An arginine projects from a strand of the chemotaxis protein CheW, near a patch of isoleucines and other nonpolar side chains. This protein, from a Bacillota bacterium, is the target of a 65-residue helical minibinder. Every structure and binding outcome here is computed rather than measured.

Target sequence: MDITDIVKQPNGAEEDEEQVQQITFLVDTEEYGVDALQVKEIIRYLPSVKVPNAPEPILGVINFRGEVIPVVDLRRTFGLSPLQIDEFTVIVIAETEGKIFGMAVDRILDMVNVPLSKLNENSGTITKDDRKHLKTMVKINGRLILILDLNKLIAFDTDDLKSLENK

Starting binder: MKKLSKKEILKILDESKKQFEKLYEEFQEAYGDGATSEQRRAYLAFKIMIIITYHQLIYQLKENQ

Folding the sequences together gives this model.
Amino acid sequence: MDITDIVKQPNGAEEDEEQVQQITFLVDTEEYGVDALQVKEIIRYLPSVKVPNAPEPILGVINFRGEVIPVVDLRRTFGLSPLQIDEFTVIVIAETEGKIFGMAVDRILDMVNVPLSKLNENSGTITKDDRKHLKTMVKINGRLILILDLNKLIAFDTDDLKSLENK
Amino acid sequence: MKKLSKKEILKILDESKKQFEKLYEEFQEAYGDGATSEQRRAYLAFKIMIIITYHQLIYQLKENQ
């Protein structure tokens, strides 16, 4: 038995298959996931500053450790009922294609391992307009997790939004 | 889960918040921009555990209302 095999068997996943960690969170009633490598930070909700003429899914901007970043409301993005800010609300700070942004979500749930093969399955089953920002759907430990494609999620120029808040 | 007074729950929530901020400071002091992917994922996993614990305490507070 290879020592590597022992380290790779923490949660009943197939021993020889590469695992990709997903950070999961709740939006409305569904569990969503993003690649943990794309996540920079998780913070408690901070009220965003409204930006005039910002794209529809943008709640506003926040100052995150000296950097002005946009905050996307995932409920608004998915056409769901408005996010109700409470003690569970968090902002997941992510980066994709050199763009840093926050995702306001109902609550953080877990960090799970997902086999790489499941992440690469055909996304053709995710064709509904309200699900166009998904990479795929996976079932892990009896849970359905909707894997986000962050590149599809953001369609705005974060640099322009930062310039509006810079004094 | 142990029933606590409102005052005790608020104290625990404050301590958890301080732990949350301290964890970030320690991570930045130890690794800064040089953190490996493994170190960053471990930090996030521990932070998630703290957040879940904090949410449990908030739920208990609401249950005592």

The binder's second helix lies across the site, and its first helix reaches the edge. Each candidate is compared with the baseline, the best design so far, and all edits are to the binder.

## Candidate 1: position 48

Q: Would I48→G be a step backward for this binder?

A: Yes, predicted binding worsens. From the middle of the second helix, I48 nestles among the target's I23, I42, I108 and M111. With glycine, no reliable bound arrangement emerges. Losing the side chain probably empties this hydrophobic patch, and glycine may also loosen the helix. The baseline stays.

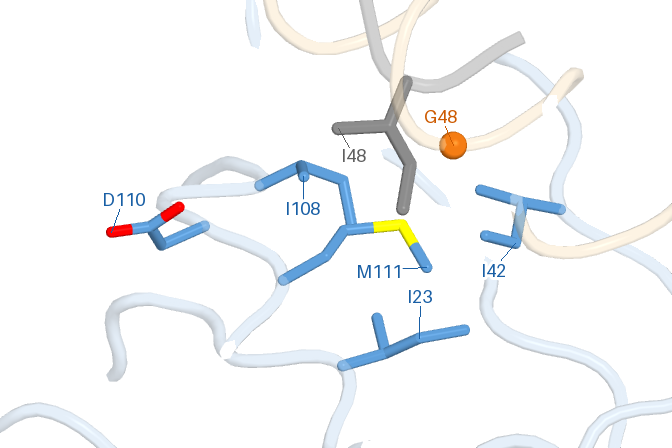
I48→G near the target's I23, I42, I108 and M111, with the old side chain gray, the new one orange and target residues blue. The close-ups each come from a single predicted structure, whose polar contacts are dashed; only those that persist from model to model count as bonds in the text.

## Candidate 2: position 58

Q: If you tried I58→L, what outcome for binding would you anticipate?

A: Essentially no predicted change. Near the end of the second helix, both residues rest against the target's loop residues E87 and F88. They are equal in size and similarly nonpolar, and the loop seems to accept either shape. I58 stays.

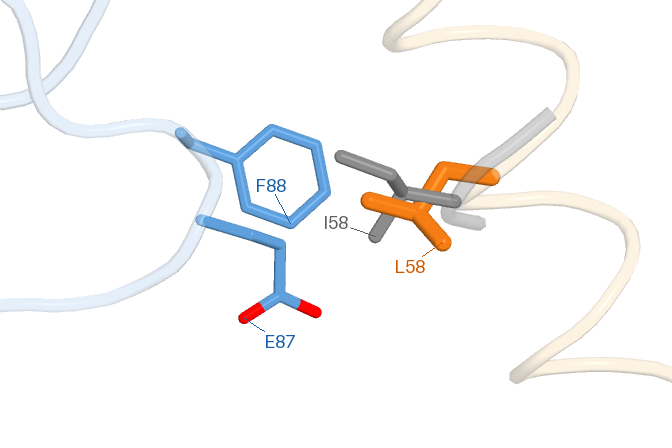
I58→L beside the target's E87 and F88.

## Candidate 3: position 55

Q: Does the H55→F variant outperform the baseline at predicted binding?

A: No, it underperforms. H55, on the second helix, leans on the target's F88. Pairing two phenylalanines might sound attractive, but the variant cannot be placed on the target with confidence. The ring may be too bulky here, or the position may need a polar group. The edit is dropped.

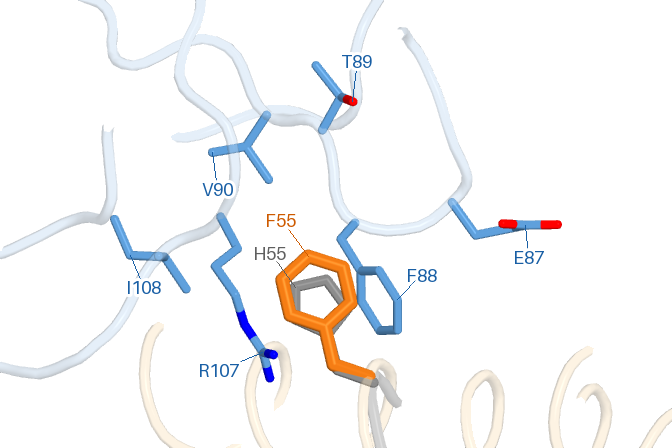
H55→F laid onto the earlier design's pose, near the target's E87, F88, V90 and I108.

## Candidate 4: position 55

Q: Is the interaction with the target likely to be reinforced by H55→N?

A: Yes, it is predicted to be reinforced. Asparagine keeps histidine's contact with the target's F88 and adds a hydrogen bond to the target's R44. Elsewhere, binder S16 also hydrogen bonds to that arginine, and binder I48 reaches the target's D110, while binder R41 leaves the target's L37. A small polar amide seems to suit this spot better than either ring. N55 enters the baseline.

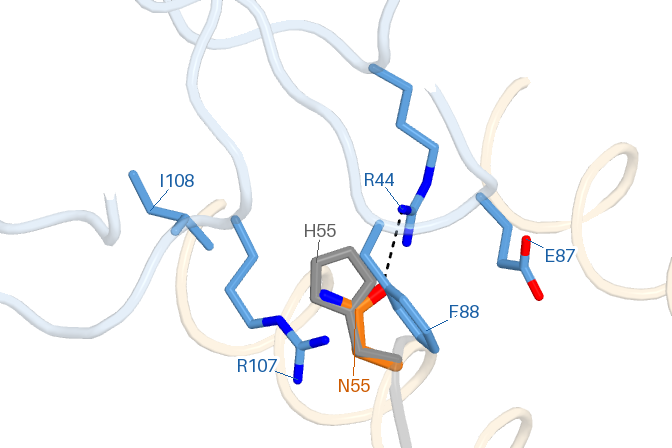
H55→N with the target's R44, E87 and F88.

## Candidate 5: positions 48 and 51

Q: How does I48→Y/I51→W look for binding?

A: Very poor; predicted binding deteriorates sharply. These isoleucines sit one turn apart, with I48 on the target's hydrophobic patch and I51 against the target's I108. With both replaced, the complex has no dependable pose. Large aromatics plausibly crowd a close fit, though neither edit can be blamed alone. Both are discarded.

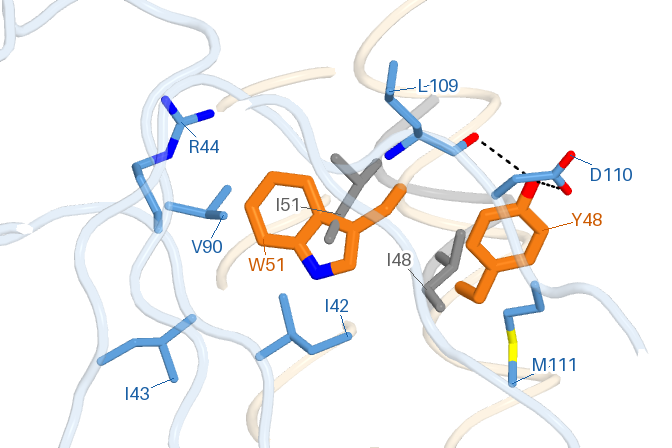
I48→Y/I51→W near the target's I42, R44, V90 and M111.

## Candidate 6: position 41

Q: Would swapping the baseline for the R41→L variant improve our hit against the target?

A: Yes, a predicted improvement. Early in the second helix, R41 hydrogen bonds to the target's Q21 and touches A36. Leucine gives up Q21 and settles against the target's A36, L37 and M111. These neighbors are all nonpolar, so burying a leucine probably repays the lost bond. The gain comes even though binder L44 loses the target's I42 and binder I48 loses D110. L41 is carried forward.

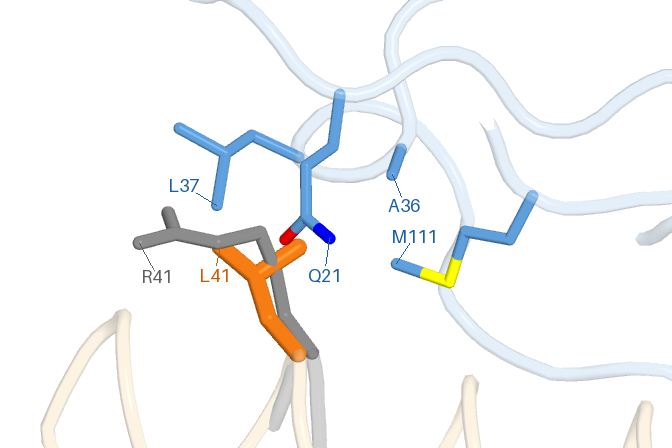
R41→L among the target's Q21, A36, L37 and M111.

## Candidate 7: position 40

Q: Would R40→M be a step backward for this binder?

A: Yes, predicted binding worsens greatly. R40, on the second helix, has no consistent contact with the target, yet methionine leaves the binder without a convincing pose. The contacts do not explain this. The arginine might support the binder's own fold or charge balance. R40 stays.

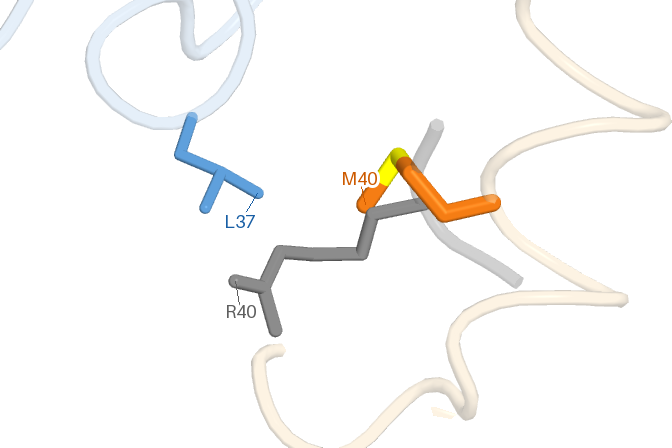
R40→M laid onto the earlier design's pose, with the target's L37.

## Candidate 8: position 24

Q: If you tried Y24→L, what outcome for binding would you anticipate?

A: A large predicted decline. Y24 extends from the first helix to lie against the target's R65 and hydrogen bond to it. The leucine variant yields no trustworthy complex. Leucine is shorter and lacks both the hydroxyl and the flat ring that pairs well with arginine, which may account for the loss. Y24 is retained.

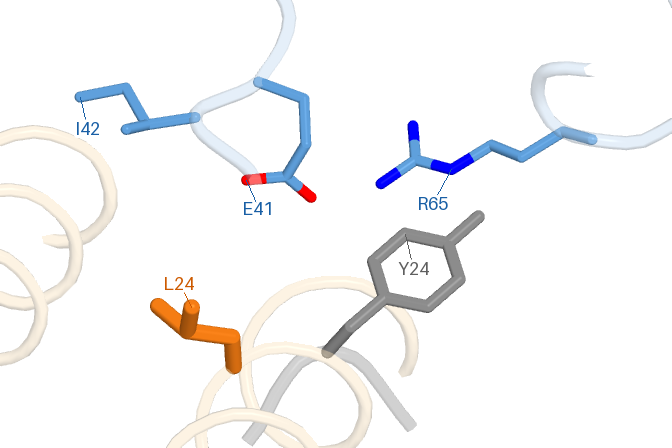
Y24→L laid onto the earlier design's pose, near the target's E41, I42 and R65.

## Candidate 9: position 54

Q: Does the Y54→W variant outperform the baseline at predicted binding?

A: No, they perform alike. In the current baseline, Y54 on the second helix makes no lasting target contact, whereas tryptophan lies against the target's R44. Binder L44 regains the target's I42, but binder Y24 loses its hydrogen bond to R65. These shifts may cancel out. The baseline is unchanged.

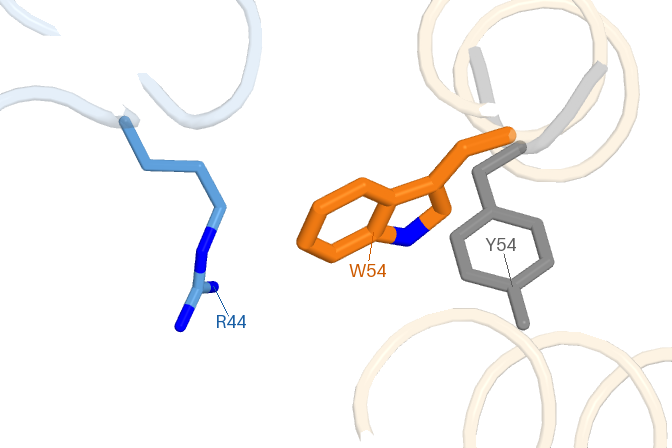
Y54→W beside the target's R44.

## Candidate 10: position 41

Q: Is the interaction with the target likely to be reinforced by L41→I?

A: No, it is predicted to be severely undermined. Leucine touches the target's A36, L37 and M111, while isoleucine keeps only L37. Binder R40 also ends up near the target's like-charged K40, and new contacts from binder Y24 to the target's E41 and binder A42 to the target's I3 do not rescue the result. Isoleucine branches closer to the backbone, which probably makes it a poorer fit. L41 stays.

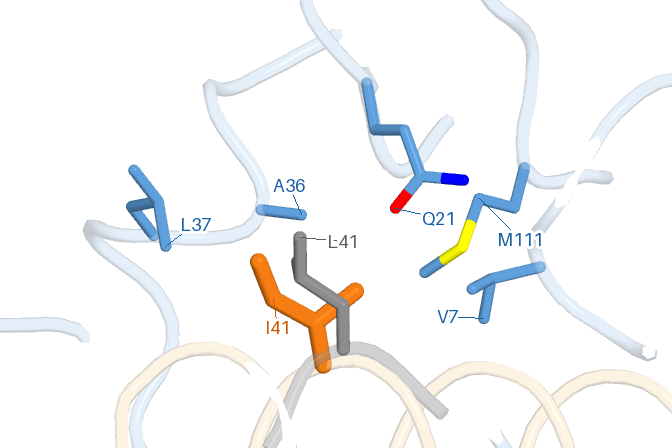
L41→I near the target's Q21, A36, L37 and M111.

## Candidate 11: positions 13 and 40

Q: How does L13→E/R40→S look for binding?

A: Very poor, with a steep predicted drop and no well-defined pose. L13, on the first helix, had touched the target's R44 and E87, while R40 had no regular partner. Glutamate could be repelled by E87, but replacing R40 was already costly by itself in candidate 7, so the cause is unresolved. Neither edit is kept.

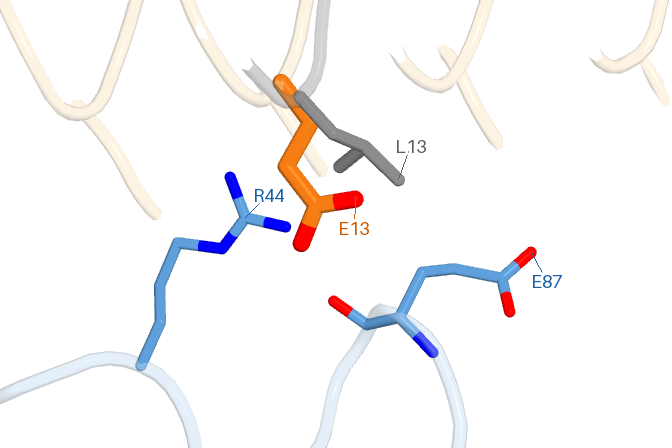
L13→E laid onto the earlier design's pose, with the target's R44 and E87.

## Candidate 12: positions 13 and 51

Q: Would swapping the baseline for the L13→V/I51→S variant improve our hit against the target?

A: No, a major predicted setback. L13 had met the target's R44 and E87, and I51 the target's I42 and I108, but the variant finds no secure placement. Both edits shrink a side chain, and serine brings a hydroxyl to a nonpolar surface. Either or both could weaken the packing. The baseline holds.

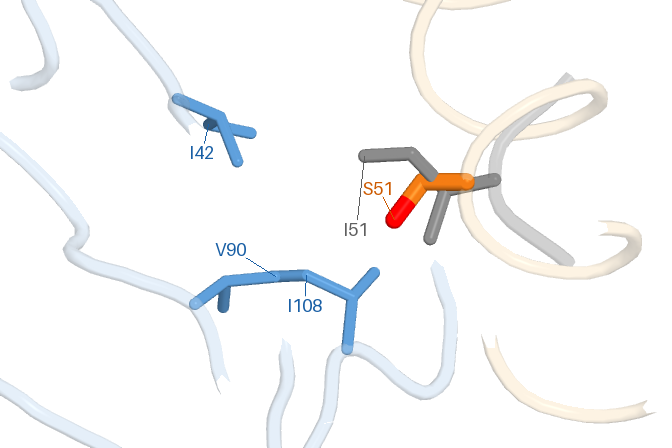
I51→S laid onto the earlier design's pose, near the target's I42, V90 and I108.

## Candidate 13: positions 45 and 54

Q: Would A45→R/Y54→R be a step backward for this binder?

A: No, a predicted step forward. On the second helix, R45 keeps alanine's contact with the target's M111 and reaches out to hydrogen bond with the target's Q9 and Q21. R54 replaces an unengaged tyrosine and puts positive charge near the target's R44, while binder Y24 loses its hydrogen bond to R65. The new bonds may outweigh these drawbacks, but the edits are not tested separately. Both join the baseline.

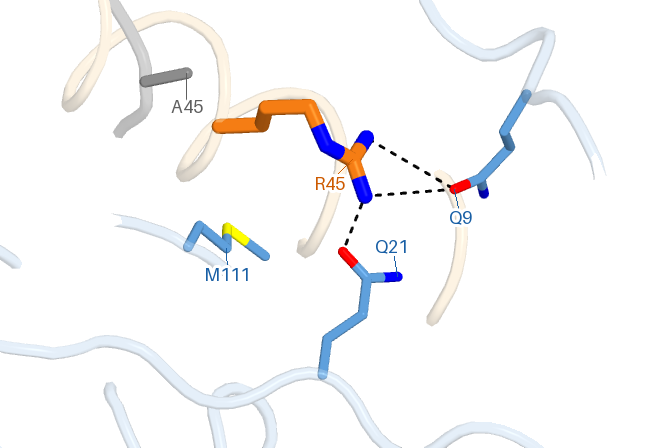
A45→R with the target's Q9, Q21 and M111.

## Candidate 14: position 31

Q: If you tried Y31→Q, what outcome for binding would you anticipate?

A: A predicted decline. Y31, late in the first helix, rests on the target's T4, whereas glutamine only grazes the target's R65. Binder Y24 loses its contact with R65, and binder R40 approaches the target's positive K40. The ring may help keep this end of the binder seated. Y31 stays.

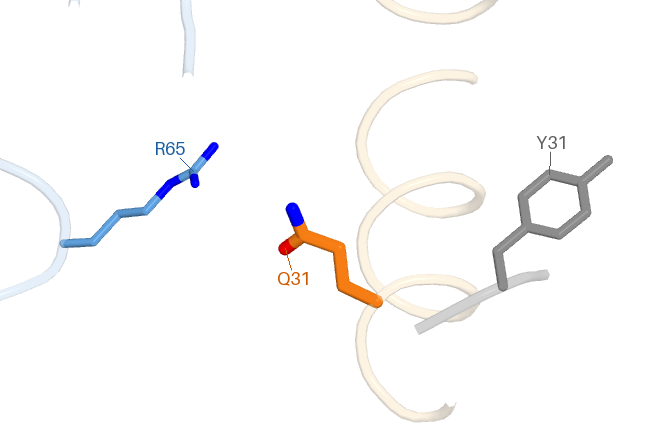
Y31→Q, with the old binder laid onto the new pose, near the target's R65.

## Candidate 15: position 51

Q: Does the I51→V variant outperform the baseline at predicted binding?

A: No, the two are about level. Isoleucine sits against the target's I108, which the shorter valine only just reaches. Valine is still branched and nonpolar, so a modest trim appears tolerable. With no gain, I51 remains.

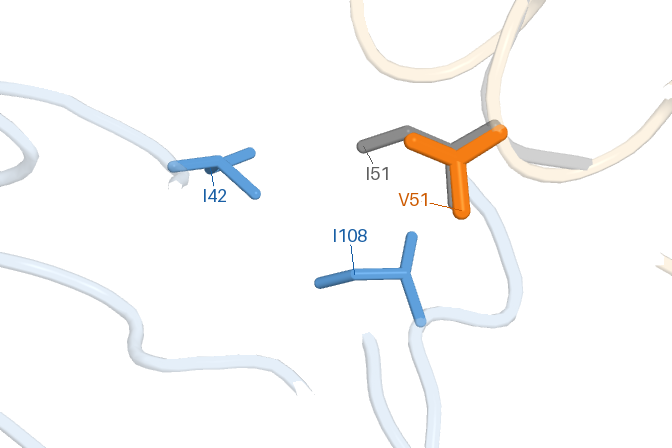
I51→V beside the target's I42 and I108.

## Candidate 16: positions 41 and 43

Q: Is the interaction with the target likely to be reinforced by L41→A/Y43→N?

A: No, it is predicted to be badly undermined. Alanine trades leucine's fit against the target's A36, L37 and M111 for faint brushes with Q21 and M111. Nearby on the second helix, Y43 had touched and hydrogen bonded to the target's E41, and asparagine holds no such contact. Binder K47 also loses its hydrogen bond to the backbone of the target's I42. Both replacements look too short, though their effects cannot be separated. Both are set aside.

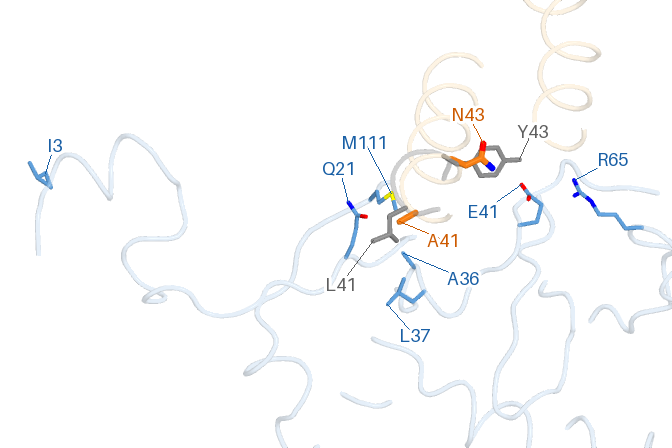
L41→A/Y43→N near the target's Q21, A36, L37, E41 and M111.

## Candidate 17: position 54

Q: How does R54→D look for binding?

A: Promising: predicted binding improves. Binder R54 sits close to the target's R44, like charge against like, and aspartate forms a salt bridge there instead. Binder F20 also comes to rest on that arginine, and binder L44 gains the target's E41 and I42. Turning repulsion into attraction is the likely reason for the gain. D54 is adopted.

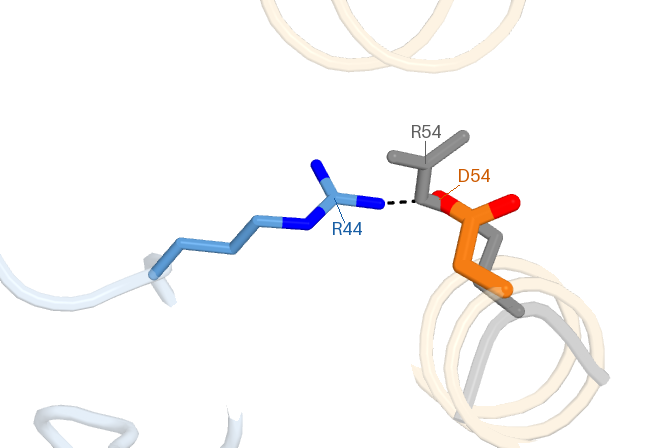
R54→D beside the target's R44.

## The resulting design

The best design overall is candidate 17, which carries R41→L/A45→R/Y54→D/H55→N. It is predicted to bind far better than the start, with a confidently modelled interface.

Final binder: MKKLSKKEILKILDESKKQFEKLYEEFQEAYGDGATSEQRLAYLRFKIMIIITDNQLIYQLKENQ

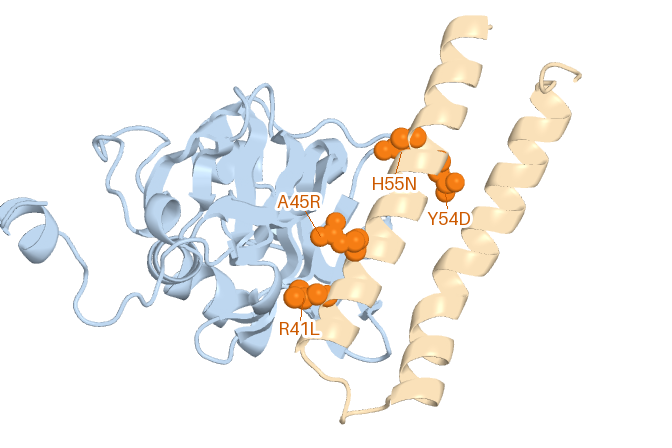
The whole final complex, with the target pale blue, the binder pale orange and side chains that differ from the start as orange spheres.

## What this target wants

The predictions favor an aliphatic center. Binder L44, I48 and I51 cover the patch formed by the target's I23, V39, I42, V90, I108 and M111, with valine tolerated at 51. Binder position 41 does best with leucine against the target's A36, L37 and M111, and position 58 accepts isoleucine or leucine against E87 and F88.

Around that center, they favor complementary polar groups. Binder D54 pairs with the target's R44, binder K47 and Y43 with E41, and binder K62 with E87. Binder R45 hydrogen bonds to the target's Q21, although its benefit is never isolated. Position 55 prefers asparagine beside the target's F88, even though its hydrogen bond to R44 is absent from the final model. Binder Y24 and Y31 are worth keeping, as is R40, for reasons the contacts leave open.

The predictions disfavor glycine at binder position 48, phenylalanine at 55, isoleucine at 41 and positive charge facing the target's R44. Paired edits also caution against enlarging 48 and 51 together, or shrinking 13 with 51 or 41 with 43.